Reading a Binder Surface: Questions on a Bacterial Aminotransferase

The surface this binder covers is a mixed one: parts of several helices, a short exposed strand and the loops around them. Greasy and aromatic side chains sit close to acidic ones, with a few polar groups and a lysine between. The target is a bacterial branched-chain-amino-acid aminotransferase, perhaps only one domain of it; such enzymes move amino groups to and from leucine, isoleucine and valine. The binder is a minibinder of 88 residues. All structures and binding effects described here are inferred by computation, not observed in an experiment.

Target sequence: MVAAWEWGAYLGAENLKRGIRVRISSFTRHHVNAAMCKAKANGNYINSMLALQEALTGGYDEAVLLDTEGFVAEGSGENIFIVRRGVIYTPDLSSALEGITRETILELADELGFVVKEKRITRDELYVADEAFFTGTAAEVTPIREVDDRTIGAGGRGPITEKLQALFFEQVQGRRSAHPDWLTLVR

Starting binder sequence: HRRRRLRRRMIRLAREIADHLRRNGDRDVRVVVLSLHRKDRRGRPRTGRLVYVFSDDNVFVLEPSPDGAVDIFYRRGGTAKRVRLEIV

The predicted pose of the binder on its target:
Amino acid sequence: MVAAWEWGAYLGAENLKRGIRVRISSFTRHHVNAAMCKAKANGNYINSMLALQEALTGGYDEAVLLDTEGFVAEGSGENIFIVRRGVIYTPDLSSALEGITRETILELADELGFVVKEKRITRDELYVADEAFFTGTAAEVTPIREVDDRTIGAGGRGPITEKLQALFFEQVQGRRSAHPDWLTLVR
Amino acid sequence: HRRRRLRRRMIRLAREIADHLRRNGDRDVRVVVLSLHRKDRRGRPRTGRLVYVFSDDNVFVLEPSPDGAVDIFYRRGGTAKRVRLEIV
């Protein structure tokens, strides 16, 4: 069975530089053990779709969901990162789902010598961040320039986000010799 | 093994996409598998995989879904699409 739909215009090259506008959703992310429950995983998929539709209807490019305790969890299909005073933060896996792009960024950030902390992130910490960005299969590395009409940092792609984004693209395109065990070219 | 079958199916699908792009005149078509060996939240080892197809200005990314299907994300210029293929 094949289902197709357009996934937000924000995935174009211009928004990889400019960043996107985000709204914190009224829909909540429920924490489920993915290994044990397809029905619960499908429920979070529906909440993510509703959160995205809510944001798009409101004129935003994407949503951020909070967990049931009110901490920042993730986007509708993305993991979220913030930067504050040179330190990178991302929600720990009690709040957010795993992601291969998330894991890739964690490894690359360590390689660049950045301090990364996985912890619960409050709504206020997101609003006052110097930089914020999404990671995901579709989003790749997408800067966030606004949350709830509040400008994040300087209102565009920040310098740490830019370094990580550039390194990520070089890595997945096979333009680096580093981490040869990560990549397999297929003829 | 179920994971091995899904990986083979993703690579096969990526090759079909790559072949289609080449037949339609795209140059520098590459299929790349990204593999990371990590532990899940329960400490169990796992390998996360994405399969990319790159060409001139096309990017396809294939990702396994939790229910065993394959999600395909595609962008070209300012247009992006998501397609889900249920692979049995």

In the starting model, the binder's first strand runs beside target residues 182 to 186, and the two backbones hydrogen-bond to each other. The binder's other strands cover target Val172, Thr137 and Glu140, while its C-terminal loop lies along the target's first residues. Each variant below is compared with the working design, meaning the best design so far.

With respect to the target, is the Leu36 to Arg variant, on the binder's first strand, predicted to improve on the working design? Yes, an improvement, and the substitution is carried forward. Leu36 rests against target Ile100, Glu103, Thr104 and Trp182. Arg36 still touches Ile100 and Trp182, but adds a salt bridge with Glu107 and hydrogen bonds to Thr104 and the backbone of Glu103. A positive side chain probably suits this acidic patch better than a purely greasy one.

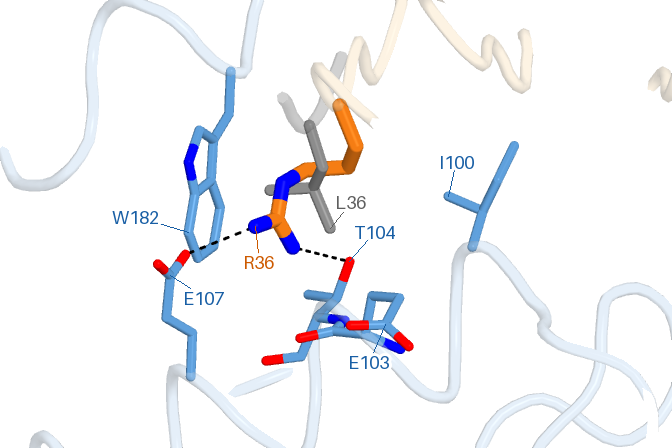
Leu36 to Arg, with the old side chain in gray, the new one in orange and target residues Ile100, Glu103, Thr104, Glu107 and Trp182 in blue. These views use one predicted model apiece and draw its polar contacts as dashes; the discussion ignores those that don't recur across predictions.

What would you expect Ser35 to Pro, one position earlier on the same strand, to do to the strength of binding? Probably weaken it greatly, so the working design keeps Ser35. The backbone of Ser35 exchanges a hydrogen bond with the backbone of target Trp182. With Pro35, the model no longer settles on a reliable placement of the binder. Proline has no backbone NH to offer, which likely disrupts the strand pairing here.

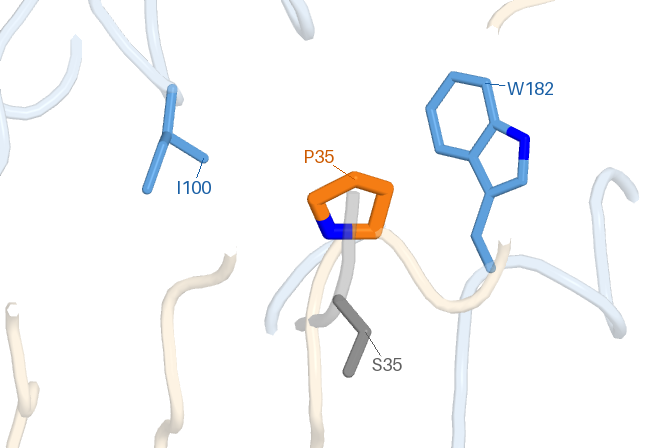
Ser35 to Pro, drawn with target residues Ile100 and Trp182.

Would Glu86 to Asp, in the C-terminal loop, leave the binder binding the target any differently from the working design? No, essentially no differently by prediction, and the substitution is not kept. Glu86 leans on target Trp5; the shorter Asp86 only grazes Met1 and Val2. The negative charge is unchanged, and the contact given up is probably a minor one.

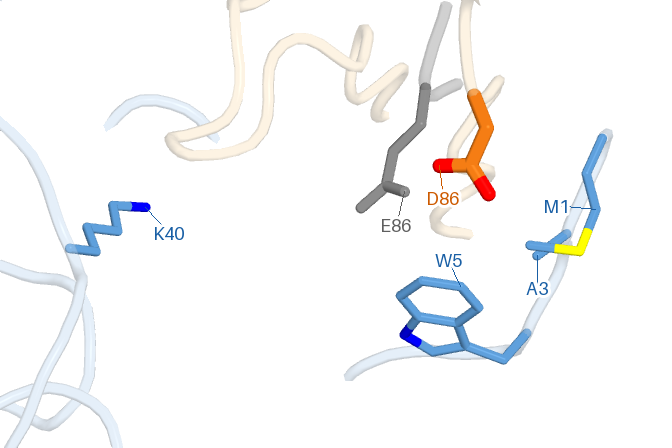
Glu86 to Asp, drawn with target residues Met1, Ala3, Trp5 and Lys40.

Is the Lys39 to Arg variant, near the end of the first strand, predicted to be an improvement on the working design? No, roughly equal, and Lys39 stays. Either side chain makes only a faint contact with target Glu98, and both are positive, so little should change. The neighboring Arg36 does lose its hydrogen bond to the backbone of Glu103, apparently without much cost.

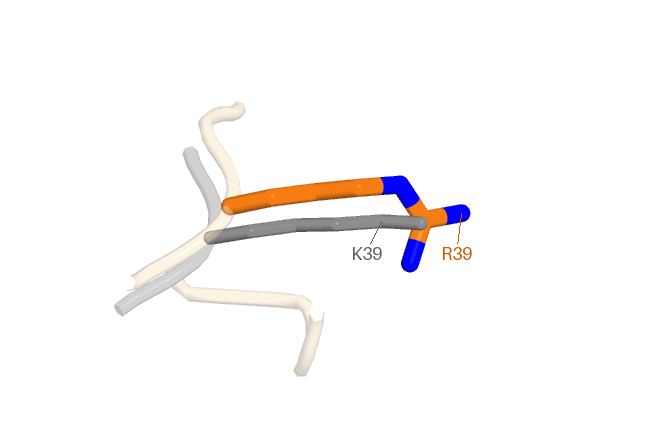
Lys39 to Arg, where no target residue is close enough to be drawn.

What would you expect Val83 to Thr, in the C-terminal loop, to do to the strength of binding, if anything? Probably nothing, and Val83 is retained. Both side chains, which are similar in size, rest on target Ala4. The neighbors Arg84 and Leu85 gain backbone hydrogen bonds with Ala4 and Ala3, and Glu86 comes to lie on Ala3, yet these extra contacts bring no predicted gain.

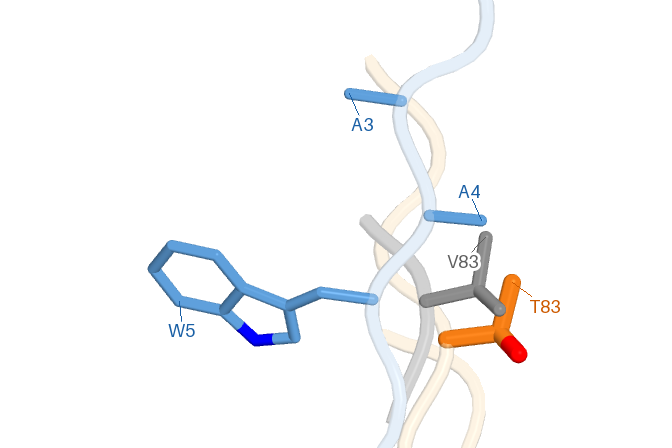
Val83 to Thr, drawn with target residues Ala3, Ala4 and Trp5.

Would His37 to Pro, Val61 to Ile and Glu86 to Asp, made together, leave the binder binding the target any differently? Yes, more strongly by prediction, and all three join the working design. Residue 37, on the first strand, has no lasting target contact before or after. On the third strand, Val61 touches Thr137, and the larger Ile61 reaches Glu140 as well. Asp86 again only brushes Met1. Since Glu86 to Asp alone is predicted to be neutral, the gain more likely involves the other two, but nothing separates them.

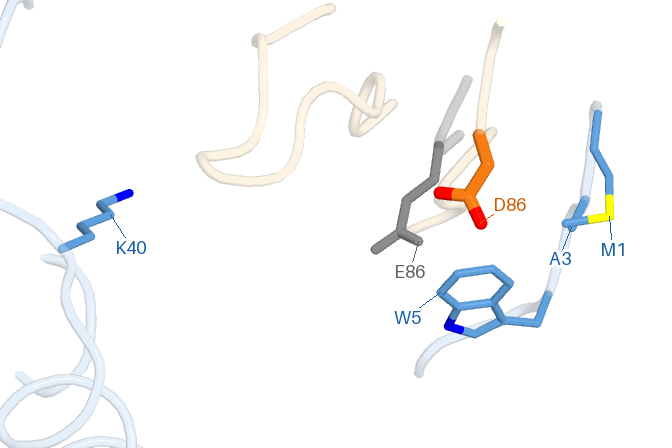
Glu86 to Asp from the three-substitution variant, drawn with target residues Met1, Ala3, Trp5 and Lys40.

Is the Leu85 to Met variant, in the C-terminal loop, predicted to be an improvement on the working design? No, roughly equal, so Leu85 stays. Leu85 and Met85 both lie against target Val2. They are greasy side chains of similar bulk, which probably makes them interchangeable here.

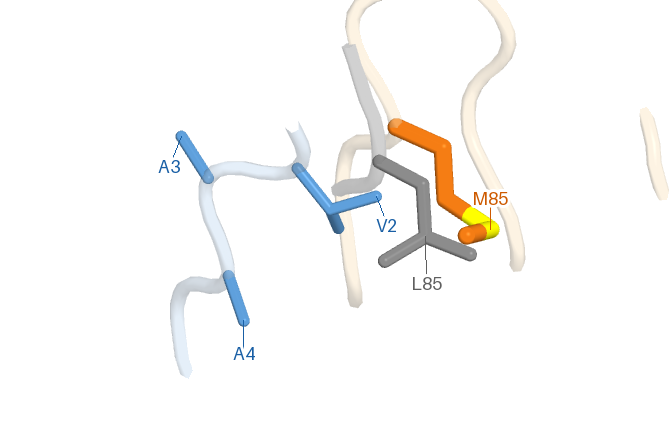
Leu85 to Met, drawn with target residues Val2, Ala3 and Ala4.

What would you expect the combination of Arg38 to Ala, Lys81 to Phe and Arg84 to Phe to do to the strength of binding? Probably weaken it, and none of the three is kept. On the first strand, Arg38 covers target Ile100, whereas Ala38 just skims Glu98. In the loop, Lys81 has a salt bridge with Glu6; Phe81 touches Glu6 and Trp5 without one. Phe84 keeps Arg84's contact with Trp5 and adds a backbone hydrogen bond with Ala3. Lost charge and reach may explain the result, but the blame cannot be divided.

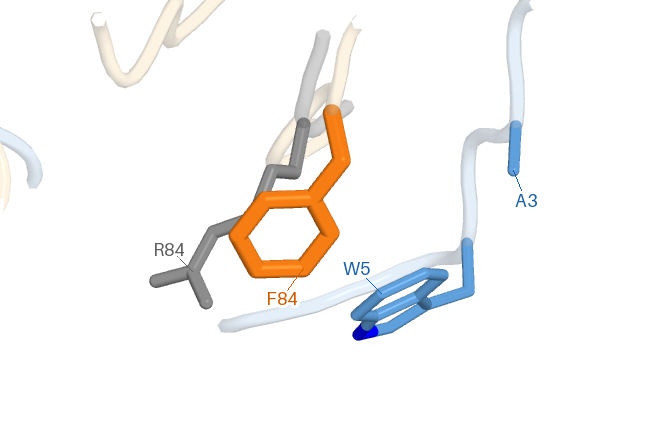
Arg84 to Phe from the three-substitution variant, drawn with target residues Ala3 and Trp5.

Would Tyr52 to Asp, on the binder's second strand, leave it binding the target any differently from the working design? Yes, far more weakly by prediction, so Tyr52 is retained. Tyr52 lies against target Val172. With Asp52, the model finds no dependable placement for the binder. A small, charged side chain is probably a poor replacement for an aromatic ring beside a greasy valine.

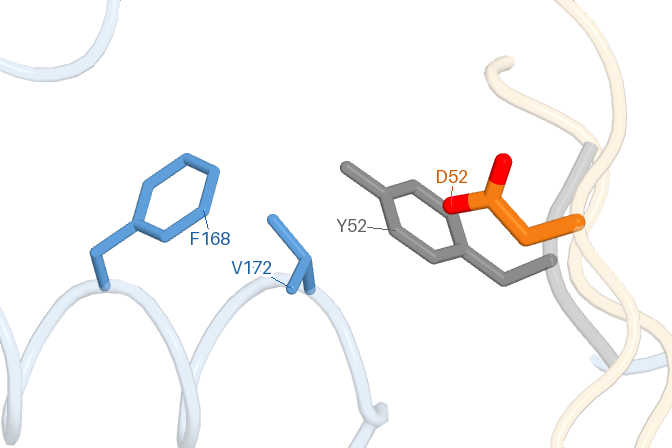
Tyr52 to Asp, drawn with target residues Phe168 and Val172.

Is the Arg84 to Thr variant, in the C-terminal loop, predicted to be an improvement on the working design? Yes, an improvement, and Thr84 is carried forward. Arg84 lies on target Trp5, while Thr84 merely grazes Ala4 and Glu6. The whole binder shifts in the model: Tyr74 now meets Tyr10, Thr79 meets Ala139, and Ala80 shares a backbone hydrogen bond with Ala138. Contacts of Ile11 with Val186, Lys81 with Glu6 and Arg82 with Trp7 disappear. The new contacts may outweigh the old, though they do not show why threonine prompts the shift.

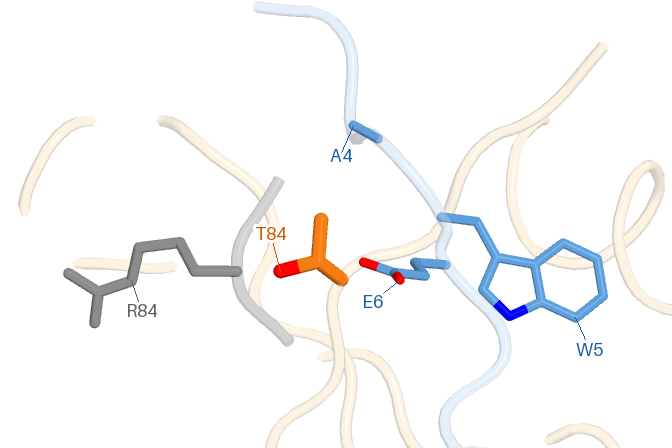
Arg84 to Thr, with the old binder laid onto the new pose and target residues Ala4, Trp5 and Glu6 drawn.

What would you expect Arg41 to Ala, Phe54 to Tyr and Val83 to Thr, made together, to do to the strength of binding? Probably weaken it, and the working design is unchanged. Residue 41, in a loop, has no lasting target contact either way. On the second strand, Tyr54 keeps Phe54's contacts with Val172 and Gln173 and adds a hydrogen bond to the backbone of Val172. Thr83 lightly touches Ala4 and Trp5, and Arg75 loses Leu16. These contacts do not clearly explain the decline.

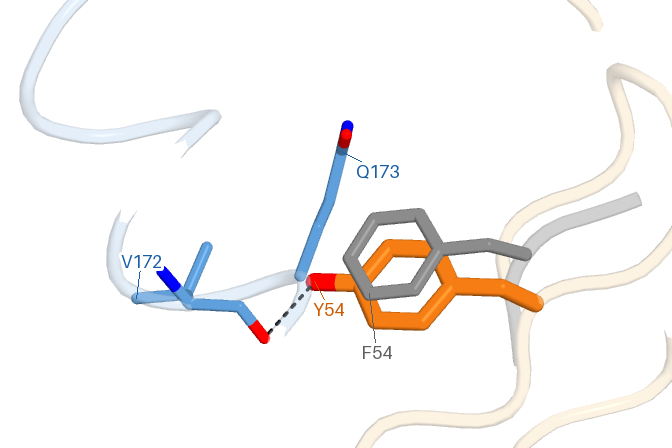
Phe54 to Tyr from the three-substitution variant, drawn with target residues Val172 and Gln173.

Would Ala80 to Thr, in the loop after the fourth strand, leave the binder binding the target any differently? Yes, more weakly by prediction, so Ala80 stays. Both residues touch target Ala138, but Thr80 loses the backbone hydrogen bond with it. Glu63's salt bridge with Lys40 goes too, as do the contacts of Tyr74 with Tyr10 and Thr79 with Ala139; Arg82 gains Tyr10. The larger side chain probably fits this spot less well.

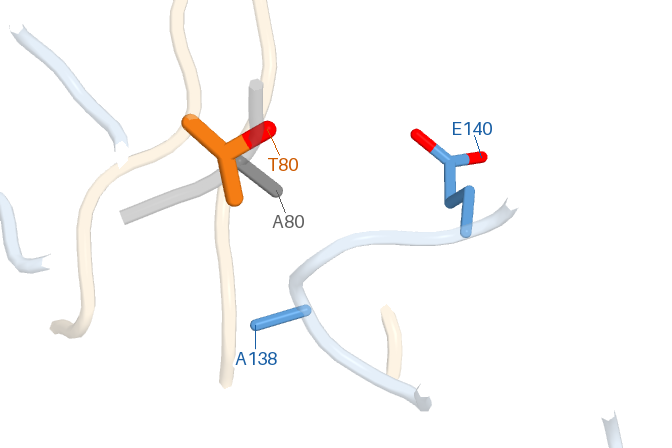
Ala80 to Thr, drawn with target residues Ala138 and Glu140.

Is the Val31 to Ile variant, on the first strand, predicted to be an improvement on the working design? No, roughly equal, and Val31 remains. Either residue lies on target Val186 and shares a backbone hydrogen bond with it, as might be expected of two similar greasy side chains. Elsewhere, Arg15 loses Val186, Glu63 its salt bridge with Lys40, and Arg75 its contact with Leu16, with no clear predicted penalty.

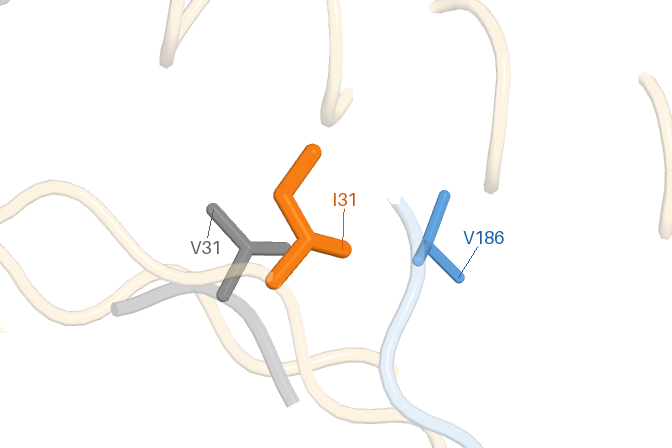
Val31 to Ile, drawn with target residue Val186.

What would you expect Val31 to Glu, Arg36 to Lys and Glu63 to Val, made together, to do to the strength of binding? Probably weaken it greatly, and all three are dropped. Glu31 keeps Val31's contact and backbone hydrogen bond with Val186. Lys36 keeps the salt bridge with Glu107 but loses the hydrogen bond to Thr104. On the third strand, Val63 still touches Thr137, but gives up Glu63's hydrogen bond to it and the salt bridge with Lys40. Lost polar contacts may contribute, but no single substitution can be held responsible.

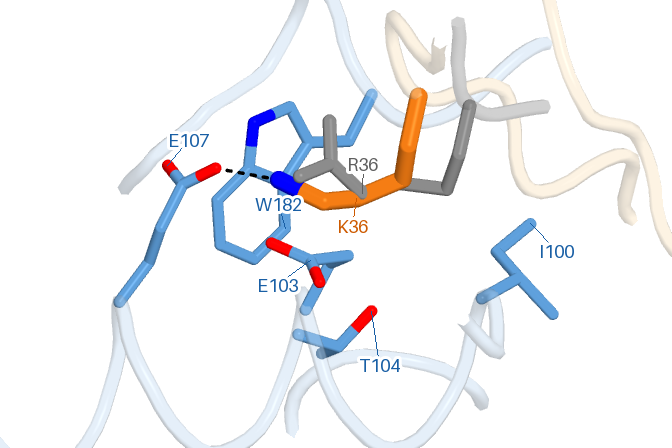
Arg36 to Lys from the three-substitution variant, drawn with target residues Ile100, Glu103, Thr104, Glu107 and Trp182.

Would Arg75 to Lys, on the fourth strand, leave the binder binding the target any differently from the working design? Yes, more weakly by prediction, so Arg75 is kept. Lys75 preserves the salt bridge with target Glu140 but not Arg75's contact with Leu16. Positive charge alone therefore seems insufficient. The Leu16 contact is not the whole answer either, since Val31 to Ile also loses it at little predicted cost.

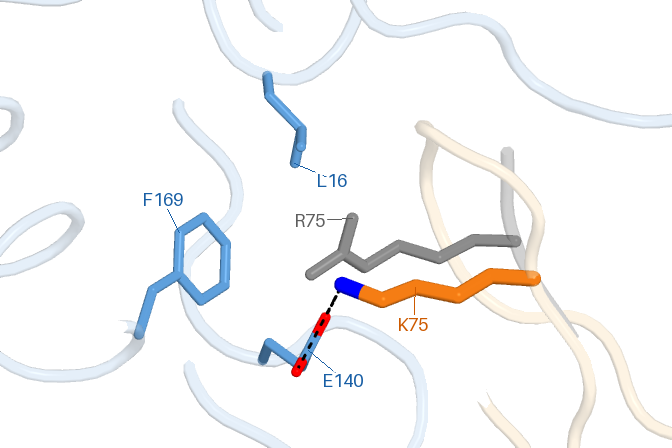
Arg75 to Lys, drawn with target residues Leu16, Glu140 and Phe169.

Is the Arg41 to Ala variant, tested alone, predicted to be an improvement on the working design? No, roughly equal, and Arg41 stays. Neither side chain has a lasting target contact, which fits the small effect. Elsewhere, the model loses the salt bridges of Arg38 with Glu98 and Glu63 with Lys40, and Tyr74's contact with Tyr10, without a clear predicted drop.

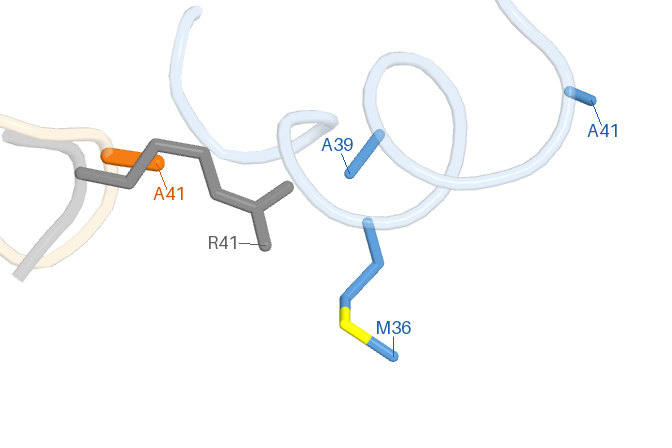
Arg41 to Ala, drawn with target residues Met36, Ala39 and Ala41.

What would you expect Thr79 to His, in the loop beside Ala80, to do to the strength of binding? Probably weaken it, and Thr79 is retained. Thr79 hydrogen-bonds to target Asn15 and Thr142 and touches Ala139. His79 gives up all of these for a contact with Leu11. The bulkier ring probably cannot replace the compact polar fit of threonine.

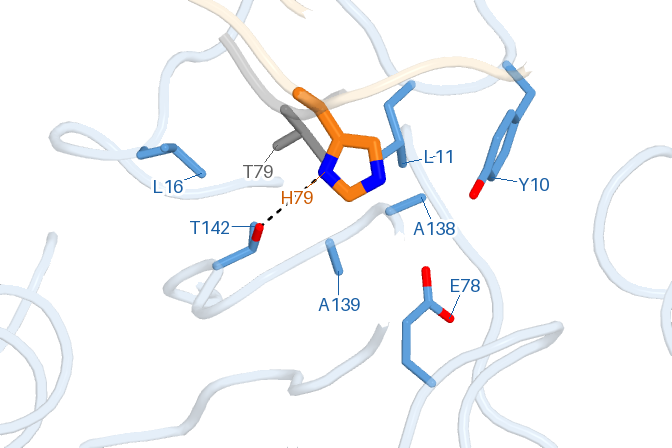
Thr79 to His, drawn with target residues Tyr10, Leu11, Leu16, Glu78, Ala138, Ala139 and Thr142.

The best design overall is therefore the one reached with Arg84 to Thr. It carries Leu36 to Arg, His37 to Pro, Val61 to Ile, Arg84 to Thr and Glu86 to Asp, and is predicted to bind far better than the start.

Final binder sequence: HRRRRLRRRMIRLAREIADHLRRNGDRDVRVVVLSRPRKDRRGRPRTGRLVYVFSDDNVFILEPSPDGAVDIFYRRGGTAKRVTLDIV

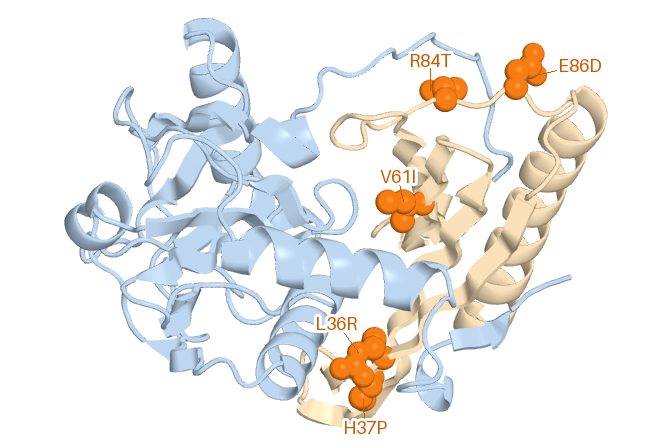
The whole final complex, with the target in pale blue, the binder in pale orange and the side chains that differ from the start as orange spheres.

What, then, does this target want from a binder? The predictions favor a first strand whose backbone can pair with target residues 182 to 186, so proline is best avoided at position 35, though it is tolerated at 37 within a favorable combination. Position 31 accepts valine or isoleucine. Position 36 favors arginine, which can answer Glu107 and Thr104 while still covering Ile100 and Trp182; lysine there has been tried only in a poor combination.

Beside Val172, position 52 needs an aromatic side chain rather than aspartate. Phenylalanine at 54 is the safer choice: tyrosine fails only in company, but its partners, Arg41 to Ala and Val83 to Thr, each look neutral alone, the latter in an earlier working design. Position 75 favors arginine over lysine near Glu140. Glu63 has suitable partners in Lys40 and Thr137, though its own importance is not isolated.

In the loop, the predictions favor a small alanine at 80 and a compact, polar threonine at 79, with larger replacements avoided. Threonine is favored over arginine at 84, while 83, 85 and 86 tolerate similar side chains. Contact counting alone is a poor guide: several variants gain or lose contacts with little predicted effect.